Interviewer: The target is a bacterial isoprenyl transferase: MNKLNHLAIIMDGNGRWAKQKGMLRAFGHEKGANVVERVCRVCIQNNIPNLTLYAFSTENWSRPKNEVNFLINLFKKFLKEKEAIILKENIKFKAIGDIDIFDDELKEKILNLENLSKNNSKLNLALAVNYGSKNEIVRACRALLKENQDINEENINLHLDTYDMGDVDLLIRTGGEQRLSNFLLWQASYAELYFTKTLWPDFDSVELQNIMDNYKKIKRKFGGL

The starting design is a 63-residue minibinder: DRVLRELLAAIAEAKRRGDPEDEDQAYSLGDDYYVLKMIGASDDEINAILDQVDVFLREFRAQ

This is the structural model for those sequences.
Amino acid sequence: MNKLNHLAIIMDGNGRWAKQKGMLRAFGHEKGANVVERVCRVCIQNNIPNLTLYAFSTENWSRPKNEVNFLINLFKKFLKEKEAIILKENIKFKAIGDIDIFDDELKEKILNLENLSKNNSKLNLALAVNYGSKNEIVRACRALLKENQDINEENINLHLDTYDMGDVDLLIRTGGEQRLSNFLLWQASYAELYFTKTLWPDFDSVELQNIMDNYKKIKRKFGGL
Amino acid sequence: DRVLRELLAAIAEAKRRGDPEDEDQAYSLGDDYYVLKMIGASDDEINAILDQVDVFLREFRAQ
């Protein structure tokens, strides 16, 4: 049976969904936050232990200041609204990427949720909030140099933000674009890639289940037992 | 909420005028205001965005 150990998703389409409906972008992001919750439950129900979600890339932080502030405030809203359910559903949470750019209040909220959830075991959830794969690889190399360790594949793997989650088996991107956008380039080097036109707020558990079922069938058909 | 209704009306009018810069500004102000209210931002933060809304709407309506 082809196991799905690490699922990664690029969550694209919140703004377009809202715009198509004549709504504020904030409402698309609200709908998208509820999709995150349902996707976590599908992973738990299917015994998928690791989920990494691409919320905000490092490229988002080069936007105008008001756009960056909007993204920061959306993340604060997410933490305020979803902390209780993350803990209740036995989800181990971490934010990945370079969080040092956030103010101290937000960093403390992130670290507190990570600490409160550190012994949770139903799902390892990584939320990429100022993440770029190129930056992650550079950070890993810099850490190895500071520690006087050899730079090789094994040591780089141990210093990735996702070191405890394994390589990505399946990477899904919603919203119609067919590119990786600097997401998990190292970890996803052998991943199956699935691109859908569905906008993130419309992405449901049925579509996710169908994608996962097809992944398990394809790998089993062509791979060894 | 009266502030959001006024900004949504400005968005509709900016679309009718074919003014994408004013349309984008009204969306941005609405998004910022809404999210700050939902996270319980300080009175200082809320008042700062409301001042920007007031300036925007005054200038927009004078056109």
């Amino acid at each position: 049976m082809n196991k799905l150990n690490h699922l990664a998703i690029i969550m694209d389409g919140n703004g377009r969904w809202a715009k198509q409906k004549g709504m504020l972008r904030a409402f698309g992001h609200e709908k998208g936050a509820n999709v995150v919750e349902r996707v976590c439950r599908v992973c738990i129900q299917n015994n998928i232990p690791n989920l990494t979600l691409y919320a905000f890339s490092t490229e988002n932080w080069s936007r105008p200041k008001n756009e960056v502030n909007f993204l920061i405030n959306l993340f604060k809203k997410f933490l305020k609204e979803k902390e209780a359910i993350i803990l209740k559903e036995n989800i181990k949470f971490k934010a990945i990427g370079d969080i040092d750019i956030f103010d101290d209040e937000l960093k403390e909220k992130i670290l507190n949720l990570e600490n409160l959830s550190k012994n949770n075991s139903k799902l390892n959830l990584a939320l990429a909030v100022n993440y770029g794969s190129k930056n992650e690889i550079v950070r890993a190399c810099r850490a190895l140099l500071k520690e006087n360790q050899d730079i090789n594949e094994e040591n780089i793997n141990l210093h990735l933000d996702t070191y405890d989650m394994g390589d990505v088996d399946l990477l899904i991107r919603t919203g119609g674009e067919q590119r990786l956008s600097n997401f998990l380039l190292w970890q996803a080097s052998y991943a199956e890639l699935y691109f859908t036109k569905t906008l993130w707020p419309d992405f449901d558990s049925v579509e996710l289940q169908n994608i996962m079922d097809n992944y398990k069938k394809i790998k089993r058909k062509f791979g060894g037992l | 909420d009266r502030v959001l209704r006024e900004l949504l009306a400005a968005i509709a009018e900016a679309k009718r005028r074919g003014d994408p810069e004013d349309e984008d500004q009204a969306y941005s102000l609405g998004d910022d205001y809404y999210v700050l209210k939902m996270i319980g931002a300080s009175d200082d933060e809320i008042n700062a965005i409301l001042d920007q809304v007031d300036v925007f709407l005054r200038e927009f309506r004078a056109q």

Where do they meet?

Designer: The binder's second helix lies across target residues L24 to E30 and a helical stretch from N66 to K80. The site mixes nonpolar side chains, including L24, F27, F70 and L74, with the positive charges of R25, K76, K77 and K80. All structures and binding effects here come from computation rather than measurement. Each design is compared with the template, the best sequence so far.

Interviewer: What does I39→V do?

Designer: It is predicted to be deleterious. On the second helix, I39 rests against target N73, K76 and K77, whereas valine, a carbon shorter, reaches only K77. The lost packing probably explains the cost.

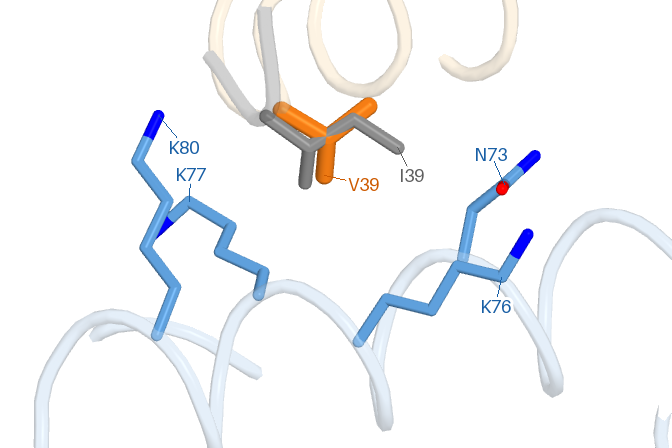
I39→V near target N73, K76 and K77, with the old side chain gray, the new one orange and target residues blue. Throughout, dashed lines are the polar contacts of just the one model drawn; the discussion ignores those that don't recur across predictions.

Interviewer: And D31→W, on the same helix?

Designer: A far weaker binder is expected. D31 forms a salt bridge with target R25, hydrogen-bonds to the backbone of R25 and A26, and lies against L24 and F70. Tryptophan yields no reliable bound structure, plausibly because its bulky, uncharged ring cannot replace that carboxylate.

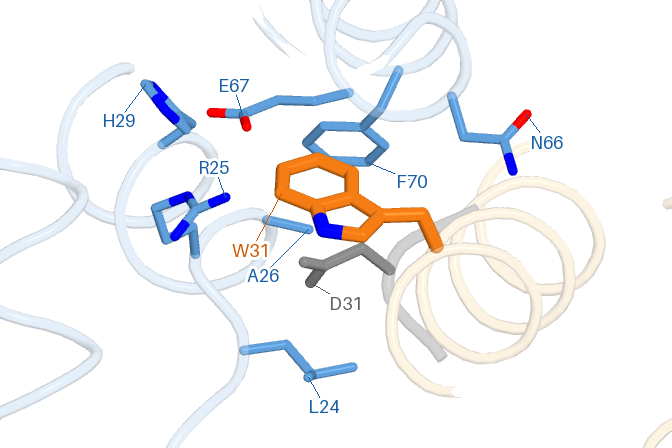
D31→W with target L24, R25, A26 and F70.

Interviewer: What about Y34→L, a turn further along?

Designer: That mutation is predicted to be deleterious. Y34 contacts target A26 and F27 and hydrogen-bonds to E30. Leucine keeps the packing and adds target L24, while binder M38 picks up F27, but these gains apparently cannot replace the hydrogen bond.

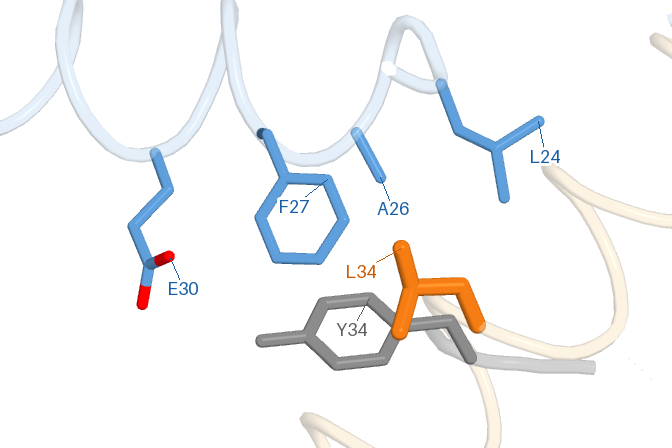
Y34→L with target L24, A26, F27 and E30.

Interviewer: How does L36→G fare?

Designer: It is expected to be a weaker binder. L36 only grazes target N73, and glycine makes no lasting contact. Elsewhere, binder D24 gains a salt bridge to target K19, while binder V35 loses target L74. Glycine may loosen the second helix, which would make even a peripheral position matter.

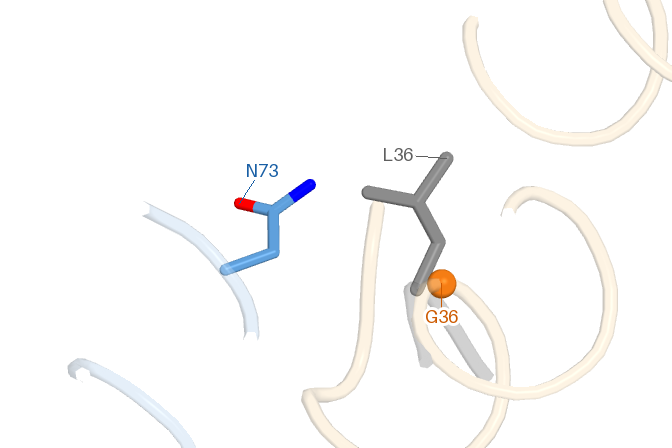
L36→G beside target N73.

Interviewer: What happens with G40→E?

Designer: The mutation is predicted to be beneficial. In the loop after the second helix, glycine hardly reaches target K80. Glutamate forms a salt bridge with that lysine, the likely source of the gain. This design becomes the template.

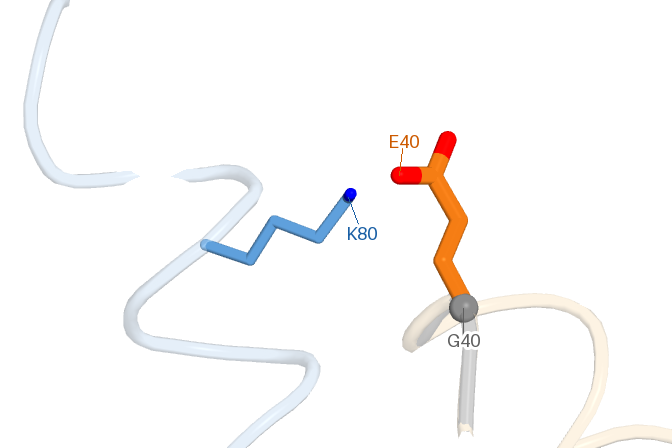
G40→E beside target K80.

Interviewer: And Y34→I on that template?

Designer: Weaker binding is predicted. Isoleucine touches target L24 and F27 but gives up A26 and the hydrogen bond to E30, probably the main loss. Binder S28 gains a hydrogen bond to target N66 and binder M38 meets F27, while binder V35 loses L74.

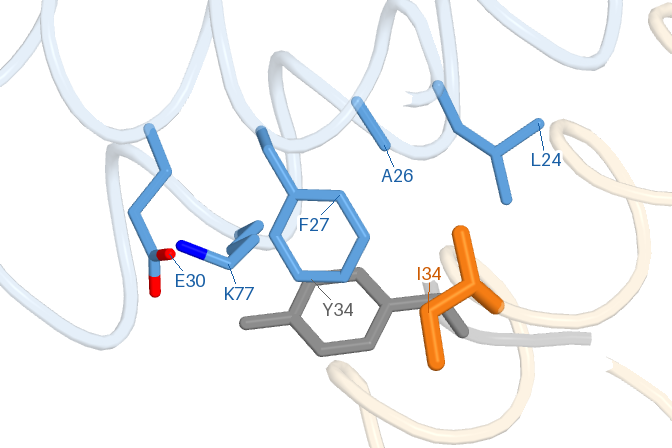
Y34→I with target L24, A26, F27 and E30.

Interviewer: How does Y34→L behave with E40 present?

Designer: Here it is predicted to be strongly deleterious. Leucine again lies against target L24, A26 and F27 without bonding to E30, and binder S28 and M38 gain the same contacts as with isoleucine. The contacts do not explain why the penalty is larger here.

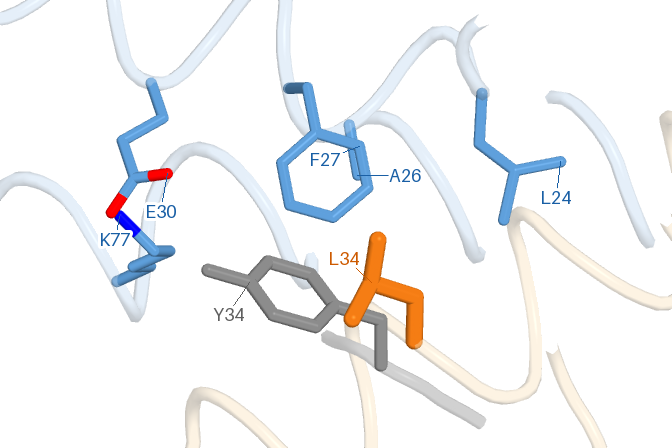
Y34→L with target A26, F27, E30 and K77.

Interviewer: What does M38→Q do?

Designer: It is expected to give a stronger binder, and it joins E40 in the template. Both side chains, near the end of the second helix, lean on target K77, so the contacts offer no clear reason. A neutral amide may better suit the charged surroundings.

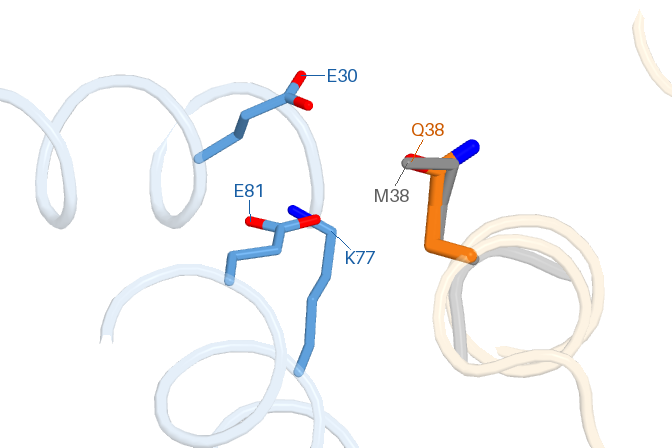
M38→Q with target E30, K77 and E81.

Interviewer: And Y34→L alongside Q38?

Designer: The predicted effect is deleterious. Leucine contacts target L24 and F27 but loses A26 and E30. Binder Q38 gains a hydrogen bond to target K77, and target L24 gains contact with binder D31 while losing binder L8. The missing bond to E30 remains the common thread.

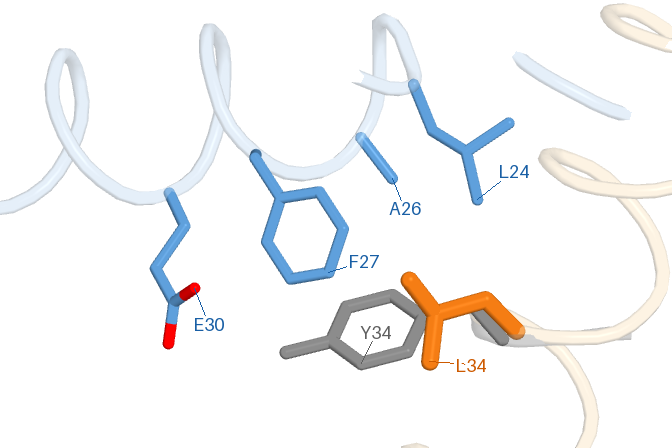
Y34→L among target L24, A26, F27 and E30.

Interviewer: Back in the loop, what about E40→P?

Designer: That design is expected to bind more weakly. Proline merely brushes target K80, and the salt bridge disappears. This supports the idea that glutamate contributes through its charge, beyond simply replacing a flexible glycine.

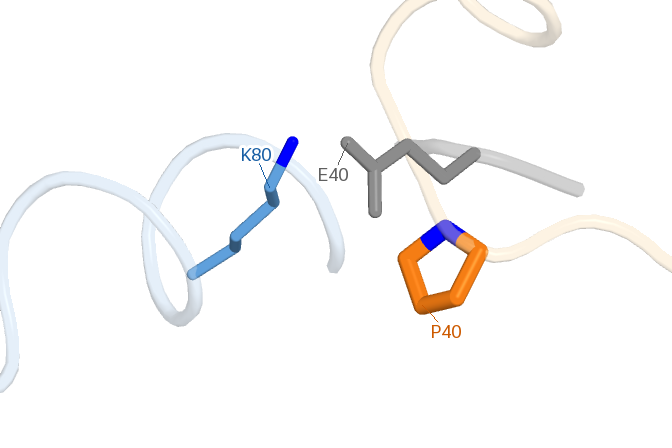
E40→P beside target K80.

Interviewer: What happens with D31→E?

Designer: It is predicted to be highly deleterious. Aspartate engages both the side chain of target R25 and the backbone of R25 and A26, but with glutamate the binder cannot be placed with confidence. Since the charge is unchanged, the site seems to demand aspartate's exact reach.

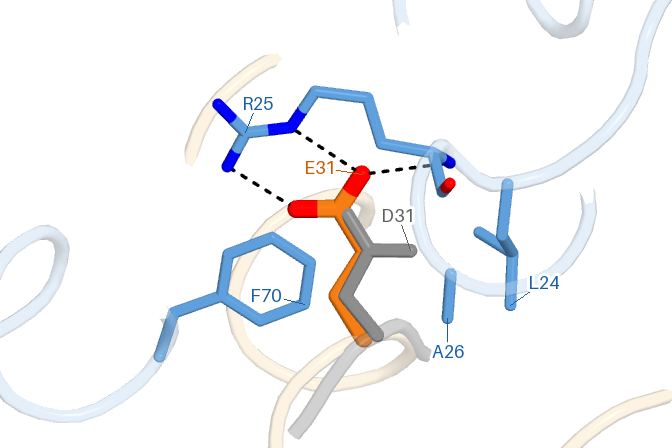
D31→E with target L24, R25, A26 and F70.

Interviewer: And Y34→F?

Designer: A weaker binder is expected. Phenylalanine retains target A26 but loses F27 and the hydrogen bond to E30. Only the hydroxyl is removed, which suggests that it both supplies a polar contact and helps position the ring.

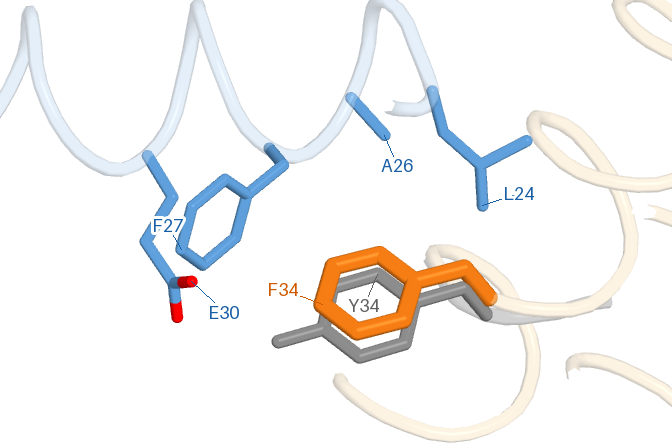
Y34→F with target A26, F27 and E30.

Interviewer: On the first helix, what does L8→Y do?

Designer: This mutation is predicted to be beneficial. Leucine rests against target L24, whereas tyrosine hydrogen-bonds to that residue's backbone. Its length and polar tip probably let it fasten onto the target loop. The template now carries Y8, Q38 and E40.

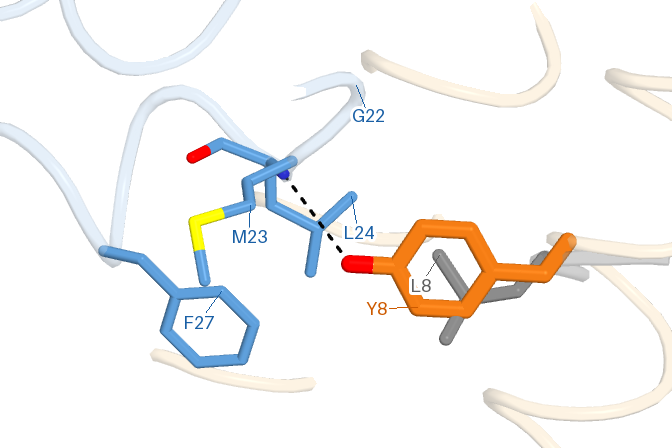
L8→Y with target G22, M23, L24 and F27.

Interviewer: How about G30→F?

Designer: Far weaker binding is predicted. G30, on the second helix, only skims target L24, and phenylalanine leaves no dependable model of the complex. There may be no room for a ring where the helix passes the target loop.

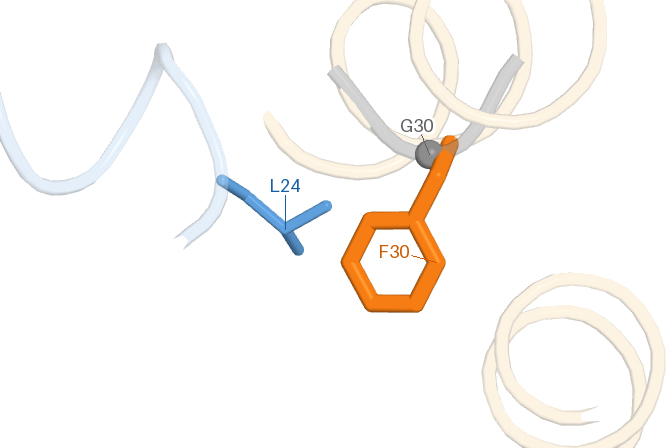
G30→F beside target L24.

Interviewer: What does Q38→D do?

Designer: It is predicted to be deleterious. Glutamine's packing against target K77 gives way to a salt bridge, with a backbone hydrogen bond to target K80 as well. However, aspartate also sits close to the negative charge of target E81, and that repulsion may outweigh the gains.

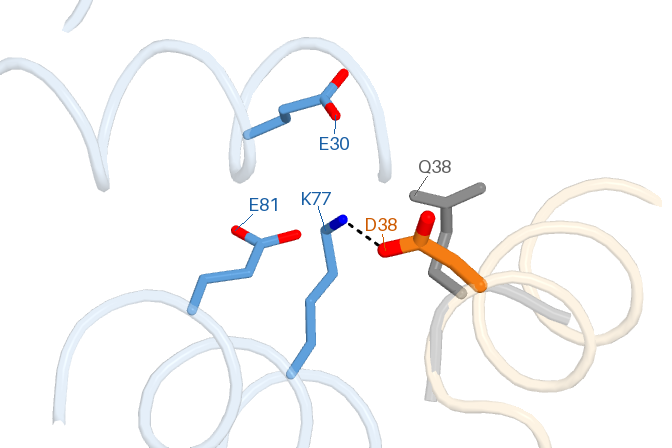
Q38→D with target E30, K77 and E81.

Interviewer: And Y8→Q?

Designer: The design is expected to be a weaker binder. The hydrogen bond to the backbone of target L24 vanishes, and no persistent contact replaces it. Glutamine can donate hydrogen bonds, but it is probably too short or flexible here.

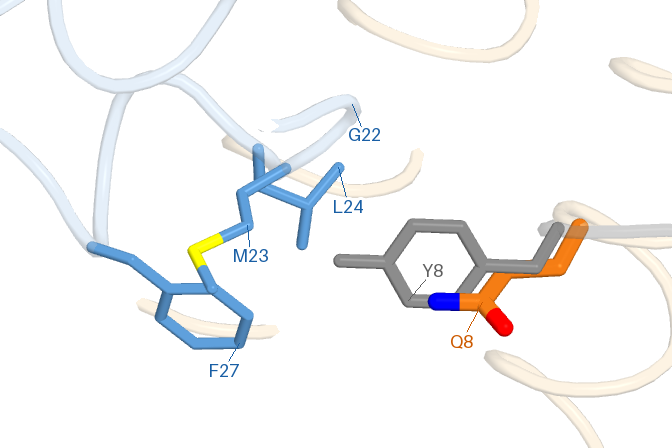
Y8→Q with target G22, M23, L24 and F27.

Interviewer: What about V35→A?

Designer: A strongly deleterious effect is predicted. From the second helix, V35 nestles among target F70, N73, L74 and K77. With alanine, no convincing binding arrangement emerges, likely because a methyl group leaves this largely nonpolar patch underfilled.

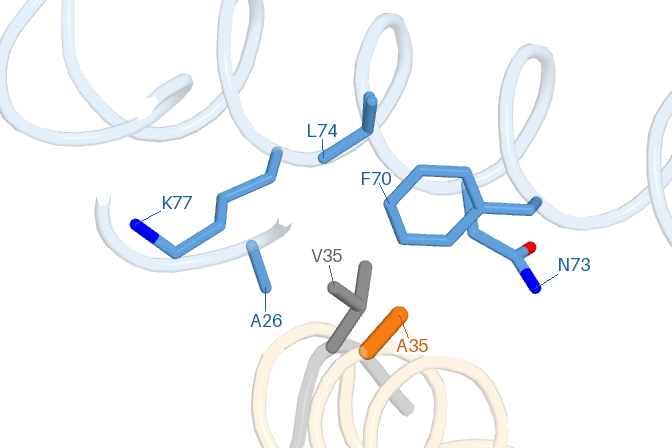
V35→A with target F70, N73, L74 and K77.

Interviewer: Which design is best overall?

Designer: L8→Y/M38→Q/G40→E, which has a confidently modelled interface and is expected to be a far stronger binder than the start. Its sequence is: DRVLRELYAAIAEAKRRGDPEDEDQAYSLGDDYYVLKQIEASDDEINAILDQVDVFLREFRAQ

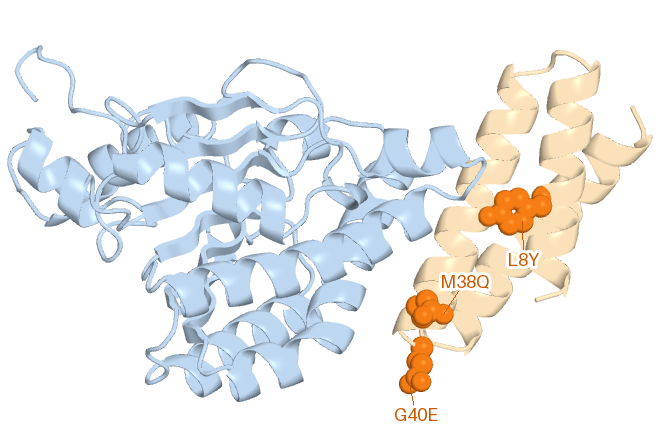
The whole complex, with the target pale blue, the binder pale orange and the side chains from L8→Y/M38→Q/G40→E as orange spheres.

Interviewer: So what does this target want from a binder?

Designer: The predictions favor a helix anchored by aspartate at 31, fitted to target R25 and the adjoining backbone, and valine at 35, filling the patch by target F70 and L74. Tyrosine at 34 reaches target E30, isoleucine at 39 spans target N73, K76 and K77, and binder Y27 covers target M23 and L24. Around that core, they favor tyrosine at 8 for the backbone of target L24, neutral glutamine at 38 against target K77, and glutamate at 40 opposite target K80.

They argue most strongly against enlarging binder position 31, even with its charge preserved, shrinking 35, or putting a bulky ring at 30. They also disfavor losing the tyrosine hydroxyl at 34, shortening 39, placing glycine in the helix at 36, and bringing a negative charge at 38 close to target E81.